# Designing a minibinder against a Selenomonas HEPN domain protein

The binder covers a mostly helical surface on a HEPN domain-containing protein from Selenomonas sp. Acidic side chains dot this patch, with small and polar residues between them, a methionine near one end and a lysine near the other.

Target sequence: MSGDETLLDIAKRNFVTAETMMKLVEADDGYLNVVGYHAEQAIELAIKHYLETHGIKYPMTHDISQLTARIPDEAMEPFEDIENSAANITNMEAKTRYIKNYRLSRRIVEKALHQAEGIIKWLANESAGDKDK

Starting binder, 77 residues: MIRLKREVKFVRNKLILAGSRLIDELGIDPETVANAAVAALRQWAEDKAKSLTEEERRALYAFREEAIEQMRRRLLN

In silico complex, binder last:
Amino acid sequence: MSGDETLLDIAKRNFVTAETMMKLVEADDGYLNVVGYHAEQAIELAIKHYLETHGIKYPMTHDISQLTARIPDEAMEPFEDIENSAANITNMEAKTRYIKNYRLSRRIVEKALHQAEGIIKWLANESAGDKDK
Amino acid sequence: MIRLKREVKFVRNKLILAGSRLIDELGIDPETVANAAVAALRQWAEDKAKSLTEEERRALYAFREEAIEQMRRRLLN
């Protein structure tokens, strides 16, 4: 099975990590930043997976808006919610590594988790639907 | 029109990202930053409108107002 790993597989691991770390937040709200970081990675990798599997080139960036800008107009609907949150999602990677006393809000982190889960499930169903047809 | 809406959203997103950094890293007053971001979007839209048809300009201004609302919501929490 070596060599068949996808960016979606990597996105799923980041999502599971984020979801798992969310359980630690009640004891230490510093984990909100950890959850947000991995939720951004899950979303970023999911978008890159879509672009790659559709033969669309994309820049090596963490800027979510630059990635969603590459999605064709006719395919945009599942990504529209992420596009609307793109600056917030981008900042979950940009601001959580080194900025002392910075905290992502629980509400924004929970939203990003739902967005990551939604796009990952959508991508998985797109692949499964293709196989069933 | 879908392309124009996405272009407005892209500019909105870039201004939100830049504005959030001014607030969080430089401590600039959020209302001041939001007003500056809104002014920048309005200026961009006026420049963009010069190359558009009347129908496209009406759509652009509608998308601009939606973007302003979102921009203020994000920057002011």

The binder's first helix makes nearly all the contacts. Its early turns face the target's Asp73 and Met76, its middle crosses the target's Ser65, Glu83 and Ala87, and its far end reaches the target's Lys95. Every structure and effect on binding described here is computed, so treat each as a plausible estimate that no experiment has checked.

Each design adds mutations to the best design so far and is compared with it. Mutations are always in the binder.

## The acidic patch and nearby Asp63

What happens on changing isoleucine 2 to phenylalanine and lysine 9 to tyrosine?

Prediction: The pair is expected to hurt binding. Ile2 rests against the target's Asp73, and the larger Phe2 also reaches Met76 and Glu80. Tyr9, however, gives up the salt bridges from Lys9 to the target's Glu80 and Glu83 and only grazes Asn84. The lost contacts may outweigh the new ones, but neither mutation can be blamed alone.

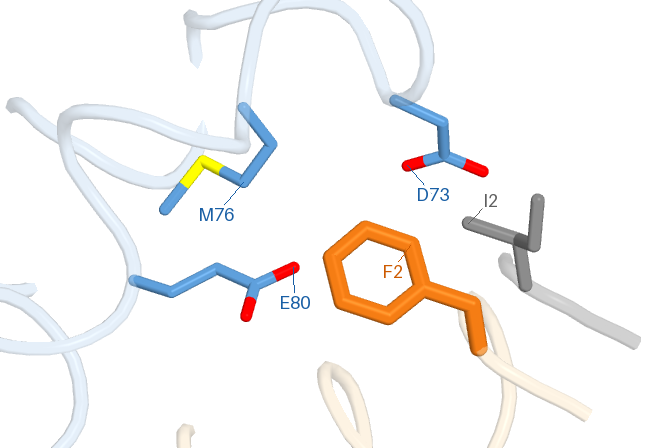
Isoleucine 2 to phenylalanine, with the old side chain gray, the new one orange, and the target's Asp73, Met76 and Glu80 blue. Dashes in these pictures mark polar contacts in a single prediction; the text goes by what most predictions agree on, which may be fewer bonds.

What about arginine 6 to tryptophan with arginine 74 to glutamine?

Prediction: This design is predicted to impair binding. Arg6 hydrogen bonds to the backbone of the target's Thr68 and Ile71 and forms a salt bridge with Asp73. Trp6 lies against the target's Asp73, Met76, Glu80 and Glu83 but makes none of those bonds. Gln74 keeps Arg74's hydrogen bond to the target's Asn84 backbone, so position 6 is the likelier cause.

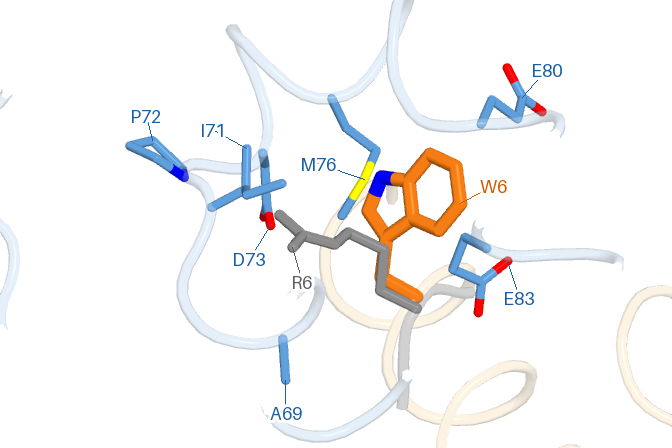
Arginine 6 to tryptophan, near the target's Ile71, Asp73, Met76, Glu80 and Glu83.

How does lysine 14 to glutamine fare?

Prediction: It is expected to help, and Gln14 is carried forward. A salt bridge to the target's Asp63 becomes a hydrogen bond, and the binder's Leu17 gains contact with the target's Ala87. Exposed salt bridges often contribute little, and the shorter, neutral amide may let the helix settle more snugly.

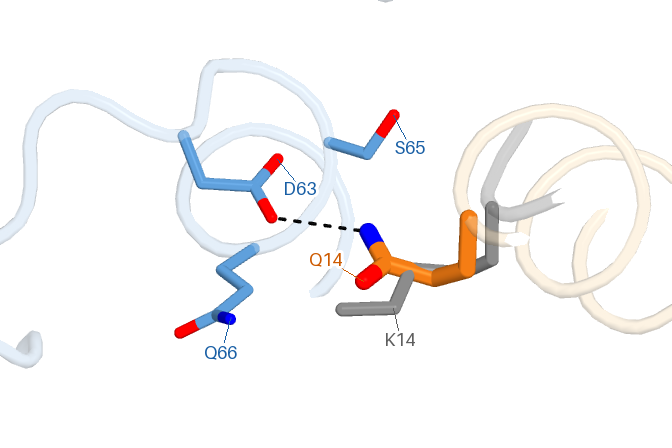
Lysine 14 to glutamine, beside the target's Asp63, Ser65 and Gln66.

What follows from changing arginine 6 to phenylalanine?

Prediction: The mutation is predicted to impair binding severely. The binder can no longer be placed reliably on the target. A phenyl ring cannot replace arginine's hydrogen bonds to the target backbone or its salt bridges, now with both Asp73 and Glu83, which suggests that these anchor the helix.

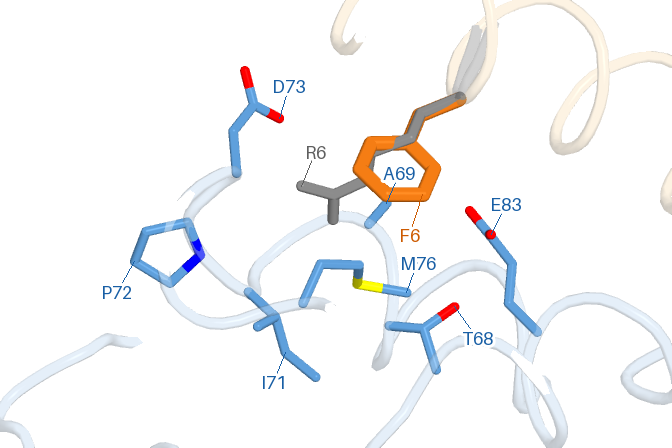
Arginine 6 to phenylalanine, overlaid on the earlier pose near the target's Thr68, Ile71, Asp73 and Glu83.

What does glutamine 14 to leucine do?

Prediction: Leucine is expected to hurt. It loses the hydrogen bond to the target's Asp63, which it only brushes, and the binder's Leu17 loses contact with the target's Ala87. Leucine is close to glutamine in size, so the polar tip probably matters here.

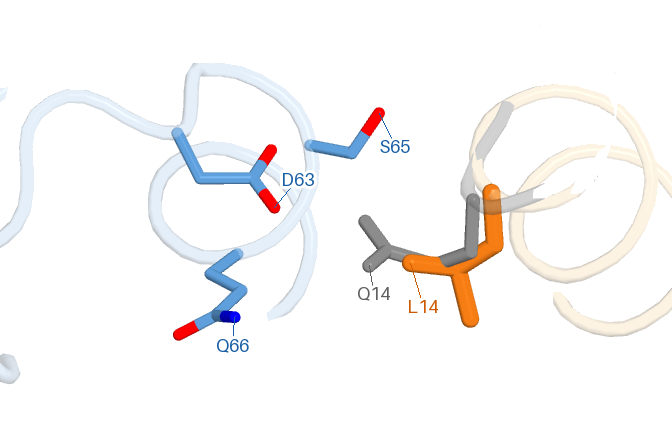
Glutamine 14 to leucine, with the target's Asp63, Ser65 and Gln66.

## The edges near the target's Asn84 and Lys95

What is the effect of arginine 12 to lysine?

Prediction: Binding is predicted to stay about the same, so Arg12 remains. Arginine only skims the target's Glu83 and Asn84, whereas lysine hydrogen bonds to the Asn84 backbone. The binder's Asn13 also gains contacts with the target's Ala86 and Ala87. The contacts do not explain why these additions bring no benefit.

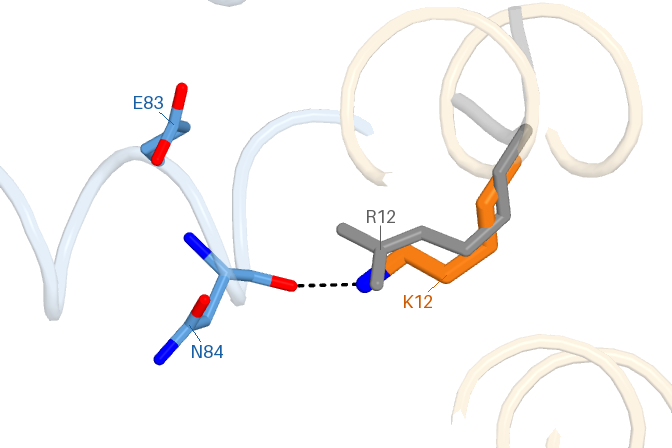
Arginine 12 to lysine, beside the target's Glu83 and Asn84.

What about glutamate 25 to serine?

Prediction: No real change in binding is expected, and the mutation is not kept. Glu25 hardly reaches the target's Ile99, and Ser25 has no lasting partner, as befits a peripheral position. The binder's Ser20 loses its hydrogen bond to the target's Asn91 at no apparent cost.

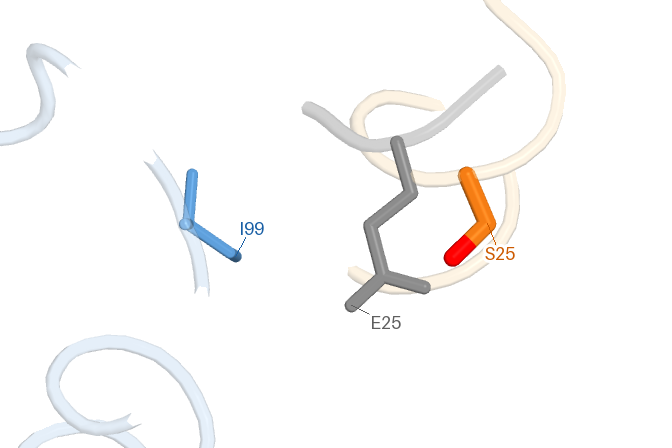
Glutamate 25 to serine, near the target's Ile99.

How does aspartate 24 to proline fare?

Prediction: It is expected neither to help nor to hurt, and Asp24 stays. Proline gives up the salt bridge to the target's Lys95, but the backbone of the binder's Ser20 picks up a hydrogen bond to that lysine. This exchange may compensate, and proline may be tolerable so near the helix's end.

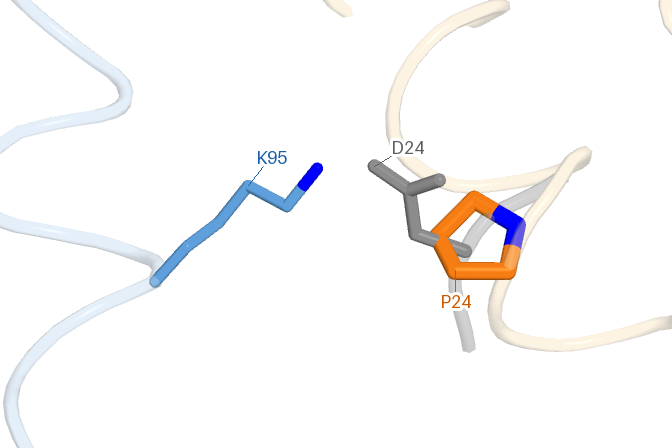
Aspartate 24 to proline, next to the target's Lys95.

## Around the target's Glu83

What happens with arginine 6 to tyrosine and aspartate 24 to glutamate?

Prediction: Together they are expected to hurt badly, leaving no trustworthy model of the complex. Glutamate preserves the charge at a position that tolerates even proline. Suspicion therefore falls on Tyr6, which cannot reproduce arginine's salt bridges to the target's Asp73 and Glu83.

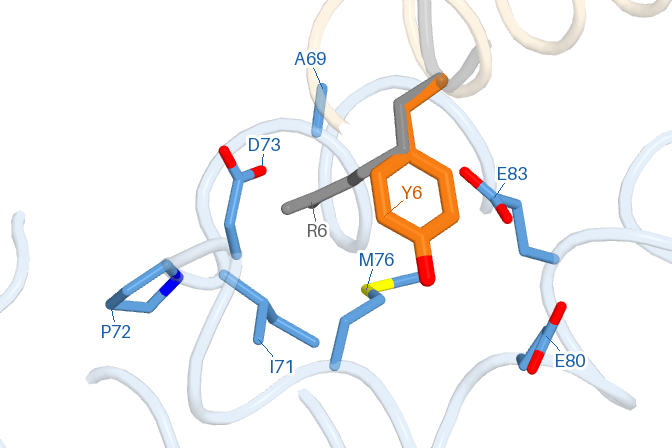
Arginine 6 to tyrosine, overlaid on the earlier pose near the target's Ile71, Asp73, Met76 and Glu83.

What does arginine 12 to glutamate do?

Prediction: The charge reversal is predicted to leave binding much as it is, and is not kept. Glu12 makes no stable target contact, but Arg12 had little to lose. The binder's Lys9 loses its salt bridges to the target's Glu80 and Glu83, while the binder's Asn13 gains contact with the target's Ala87. Those salt bridges may thus be dispensable.

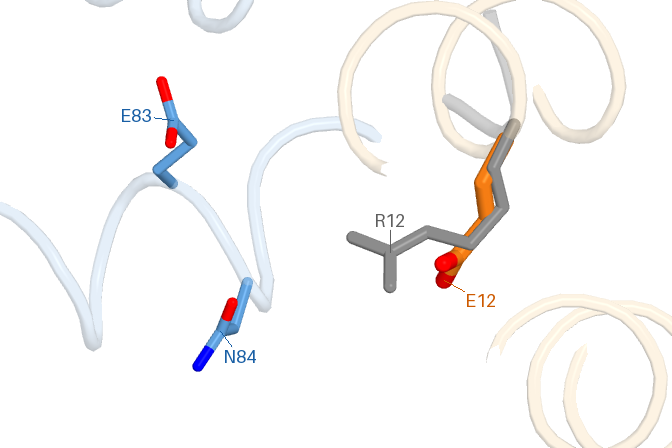
Arginine 12 to glutamate, with the target's Glu83 and Asn84.

And arginine 12 to proline?

Prediction: This mutation is predicted to impair binding greatly, and the binder's placement becomes uncertain. Since the Arg12 side chain contributes little, the likely cause is the backbone. Proline lacks the amide hydrogen that a helix needs, and here it sits in the middle of the binding helix.

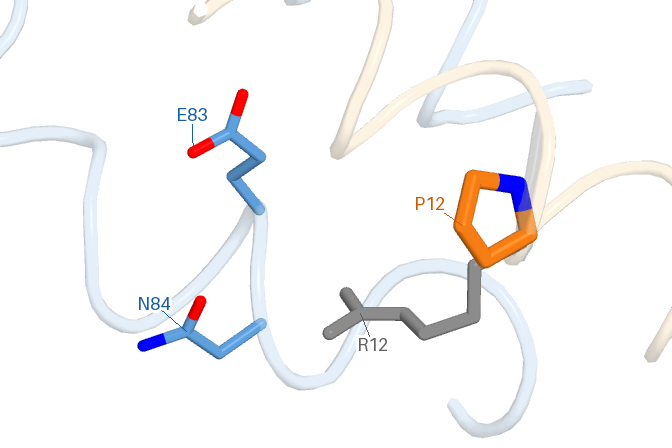
Arginine 12 to proline, overlaid on the earlier pose beside the target's Glu83 and Asn84.

What comes of lysine 9 to isoleucine with arginine 74 to serine?

Prediction: The pair is expected to help greatly, and both are carried forward. Ile9 still leans on the target's Glu83, without lysine's salt bridges. On the third helix, Ser74 loses most of Arg74's contact with the target's Asn88 but removes a positive charge from beside the target's Lys95. The binder's Arg12 now hydrogen bonds to the target's Asn84, and its Asn13 meets the target's Ala87. Reduced repulsion and better seating of the helix are both plausible, and the mutations' shares cannot be separated.

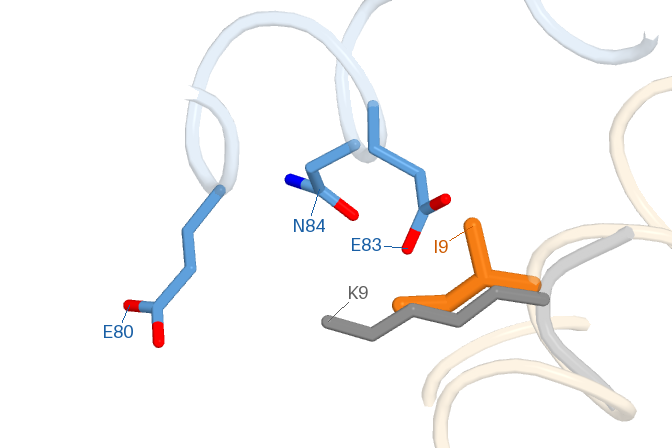
Lysine 9 to isoleucine, near the target's Glu80, Glu83 and Asn84.

## From the target's Ala69 to Asn84

What about arginine 6 to histidine with phenylalanine 10 to tyrosine?

Prediction: These mutations are predicted to impair binding sharply. Tyr10 covers the target's Ser65, Gln66 and Ala69 just as Phe10 does. His6 hydrogen bonds to the target's Glu83 but loses the salt bridges and the bonds to the Thr68 and Ile71 backbone. The short, mostly neutral histidine is the likelier cause, though tyrosine may contribute.

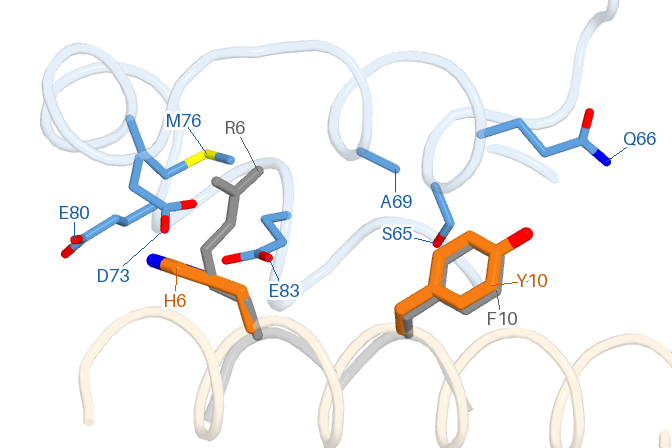
Arginine 6 to histidine and phenylalanine 10 to tyrosine, with the target's Ser65, Gln66, Ala69, Met76 and Glu83.

How does arginine 3 to threonine fare?

Prediction: Threonine is expected to hurt. It still touches the target's Asp73, but a hydrogen bond from its backbone replaces arginine's salt bridge. A positive charge probably suits this acidic spot better.

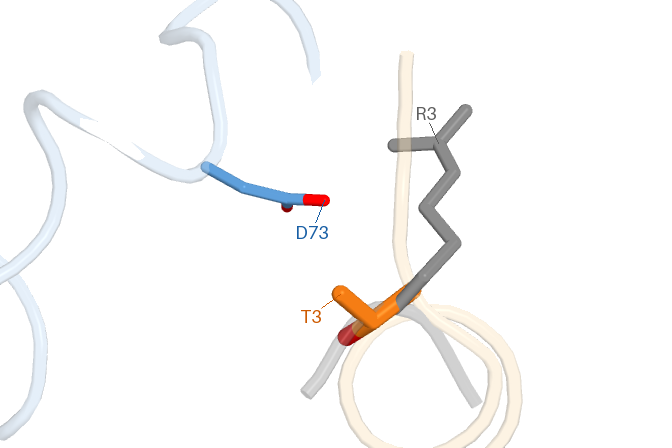
Arginine 3 to threonine, beside the target's Asp73.

What is the effect of arginine 6 to isoleucine?

Prediction: It is expected to hurt a great deal, and no dependable bound arrangement emerges. A hydrophobic side chain might suit the target's Met76, but isoleucine has neither the reach nor the polar groups for arginine's bonds to the target's Thr68, Ile71, Asp73 and Glu83.

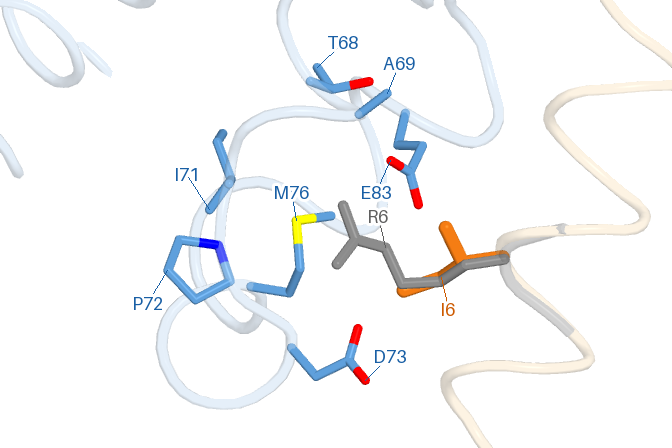
Arginine 6 to isoleucine, overlaid on the earlier pose near the target's Thr68, Ile71, Asp73 and Met76.

What happens with arginine 3 to methionine and arginine 6 to asparagine?

Prediction: The combination is predicted to impair binding severely, with the binder's position left unresolved. Both positive partners of the target's Asp73 are gone, and asparagine, though polar, is probably too short to stand in for Arg6. Either mutation could contribute.

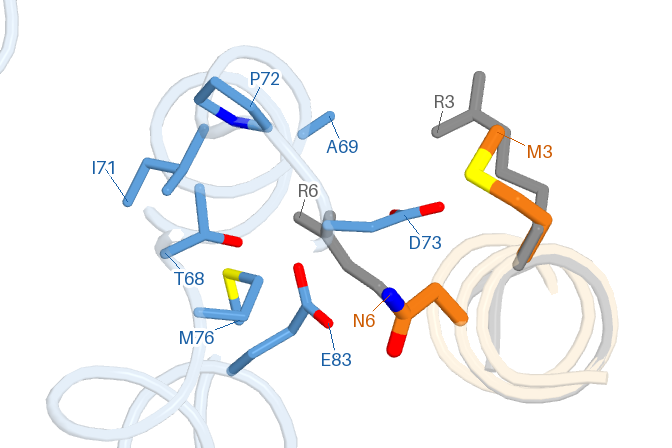
Arginine 3 to methionine and arginine 6 to asparagine, overlaid on the earlier pose near the target's Thr68, Ile71, Asp73 and Glu83.

What does arginine 12 to lysine do with Ile9 and Ser74 in the binder?

Prediction: Here it is predicted to improve binding, and it is kept. Lys12 retains arginine's hydrogen bonds to the backbone and side chain of the target's Asn84. The binder's Asn13 gains contact with the target's Ala86 and a hydrogen bond to the Ala87 backbone. Similar gains brought no benefit earlier, so contacts alone do not explain the result, which seems to depend on the changes at positions 9 and 74.

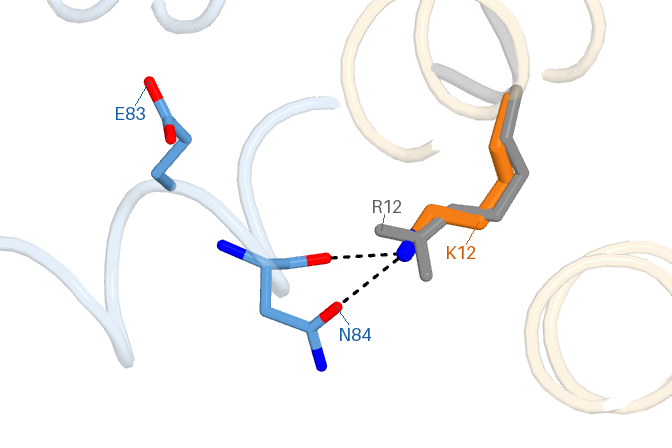
Arginine 12 to lysine, next to the target's Glu83 and Asn84.

## The interface as a whole

The best design overall carries lysine 9 to isoleucine, arginine 12 to lysine, lysine 14 to glutamine and arginine 74 to serine. It is predicted to bind far better than the starting design, and its interface is modelled with confidence.

Final binder: MIRLKREVIFVKNQLILAGSRLIDELGIDPETVANAAVAALRQWAEDKAKSLTEEERRALYAFREEAIEQMRRSLLN

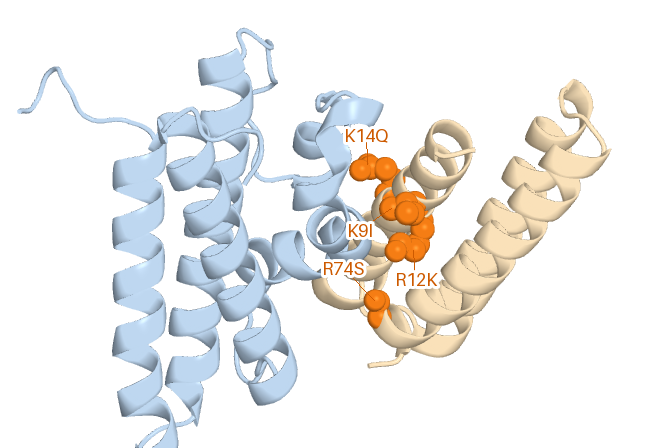
The final complex, with the target pale blue, the binder pale orange, and side chains that differ from the start as orange spheres.

Above all, the predictions favor a helix anchored by arginine at binder position 6, where a long, positive side chain bonds to the target's Thr68 and Ile71 backbone and pairs with Asp73 and Glu83. Every design that replaces it is expected to bind worse. Arginine is also preferred over threonine at position 3, although its salt bridge does not appear in the final model.

Along the middle of the helix, the predictions favor a neutral amide at position 14 for the target's Asp63. They favor isoleucine at 9 together with a small, uncharged residue at 74 and, in that setting, lysine at 12 for the target's Asn84. The binder's Phe10, Asn13, Ile16 and Leu17 cover small target residues such as Ser65, Ala69 and Ala87, though none is tested alone. Binder positions 24 and 25 appear tolerant.

The changes to avoid are any tested replacement of the binder's Arg6, a hydrophobic residue such as leucine at position 14, and proline in the middle of the binding helix.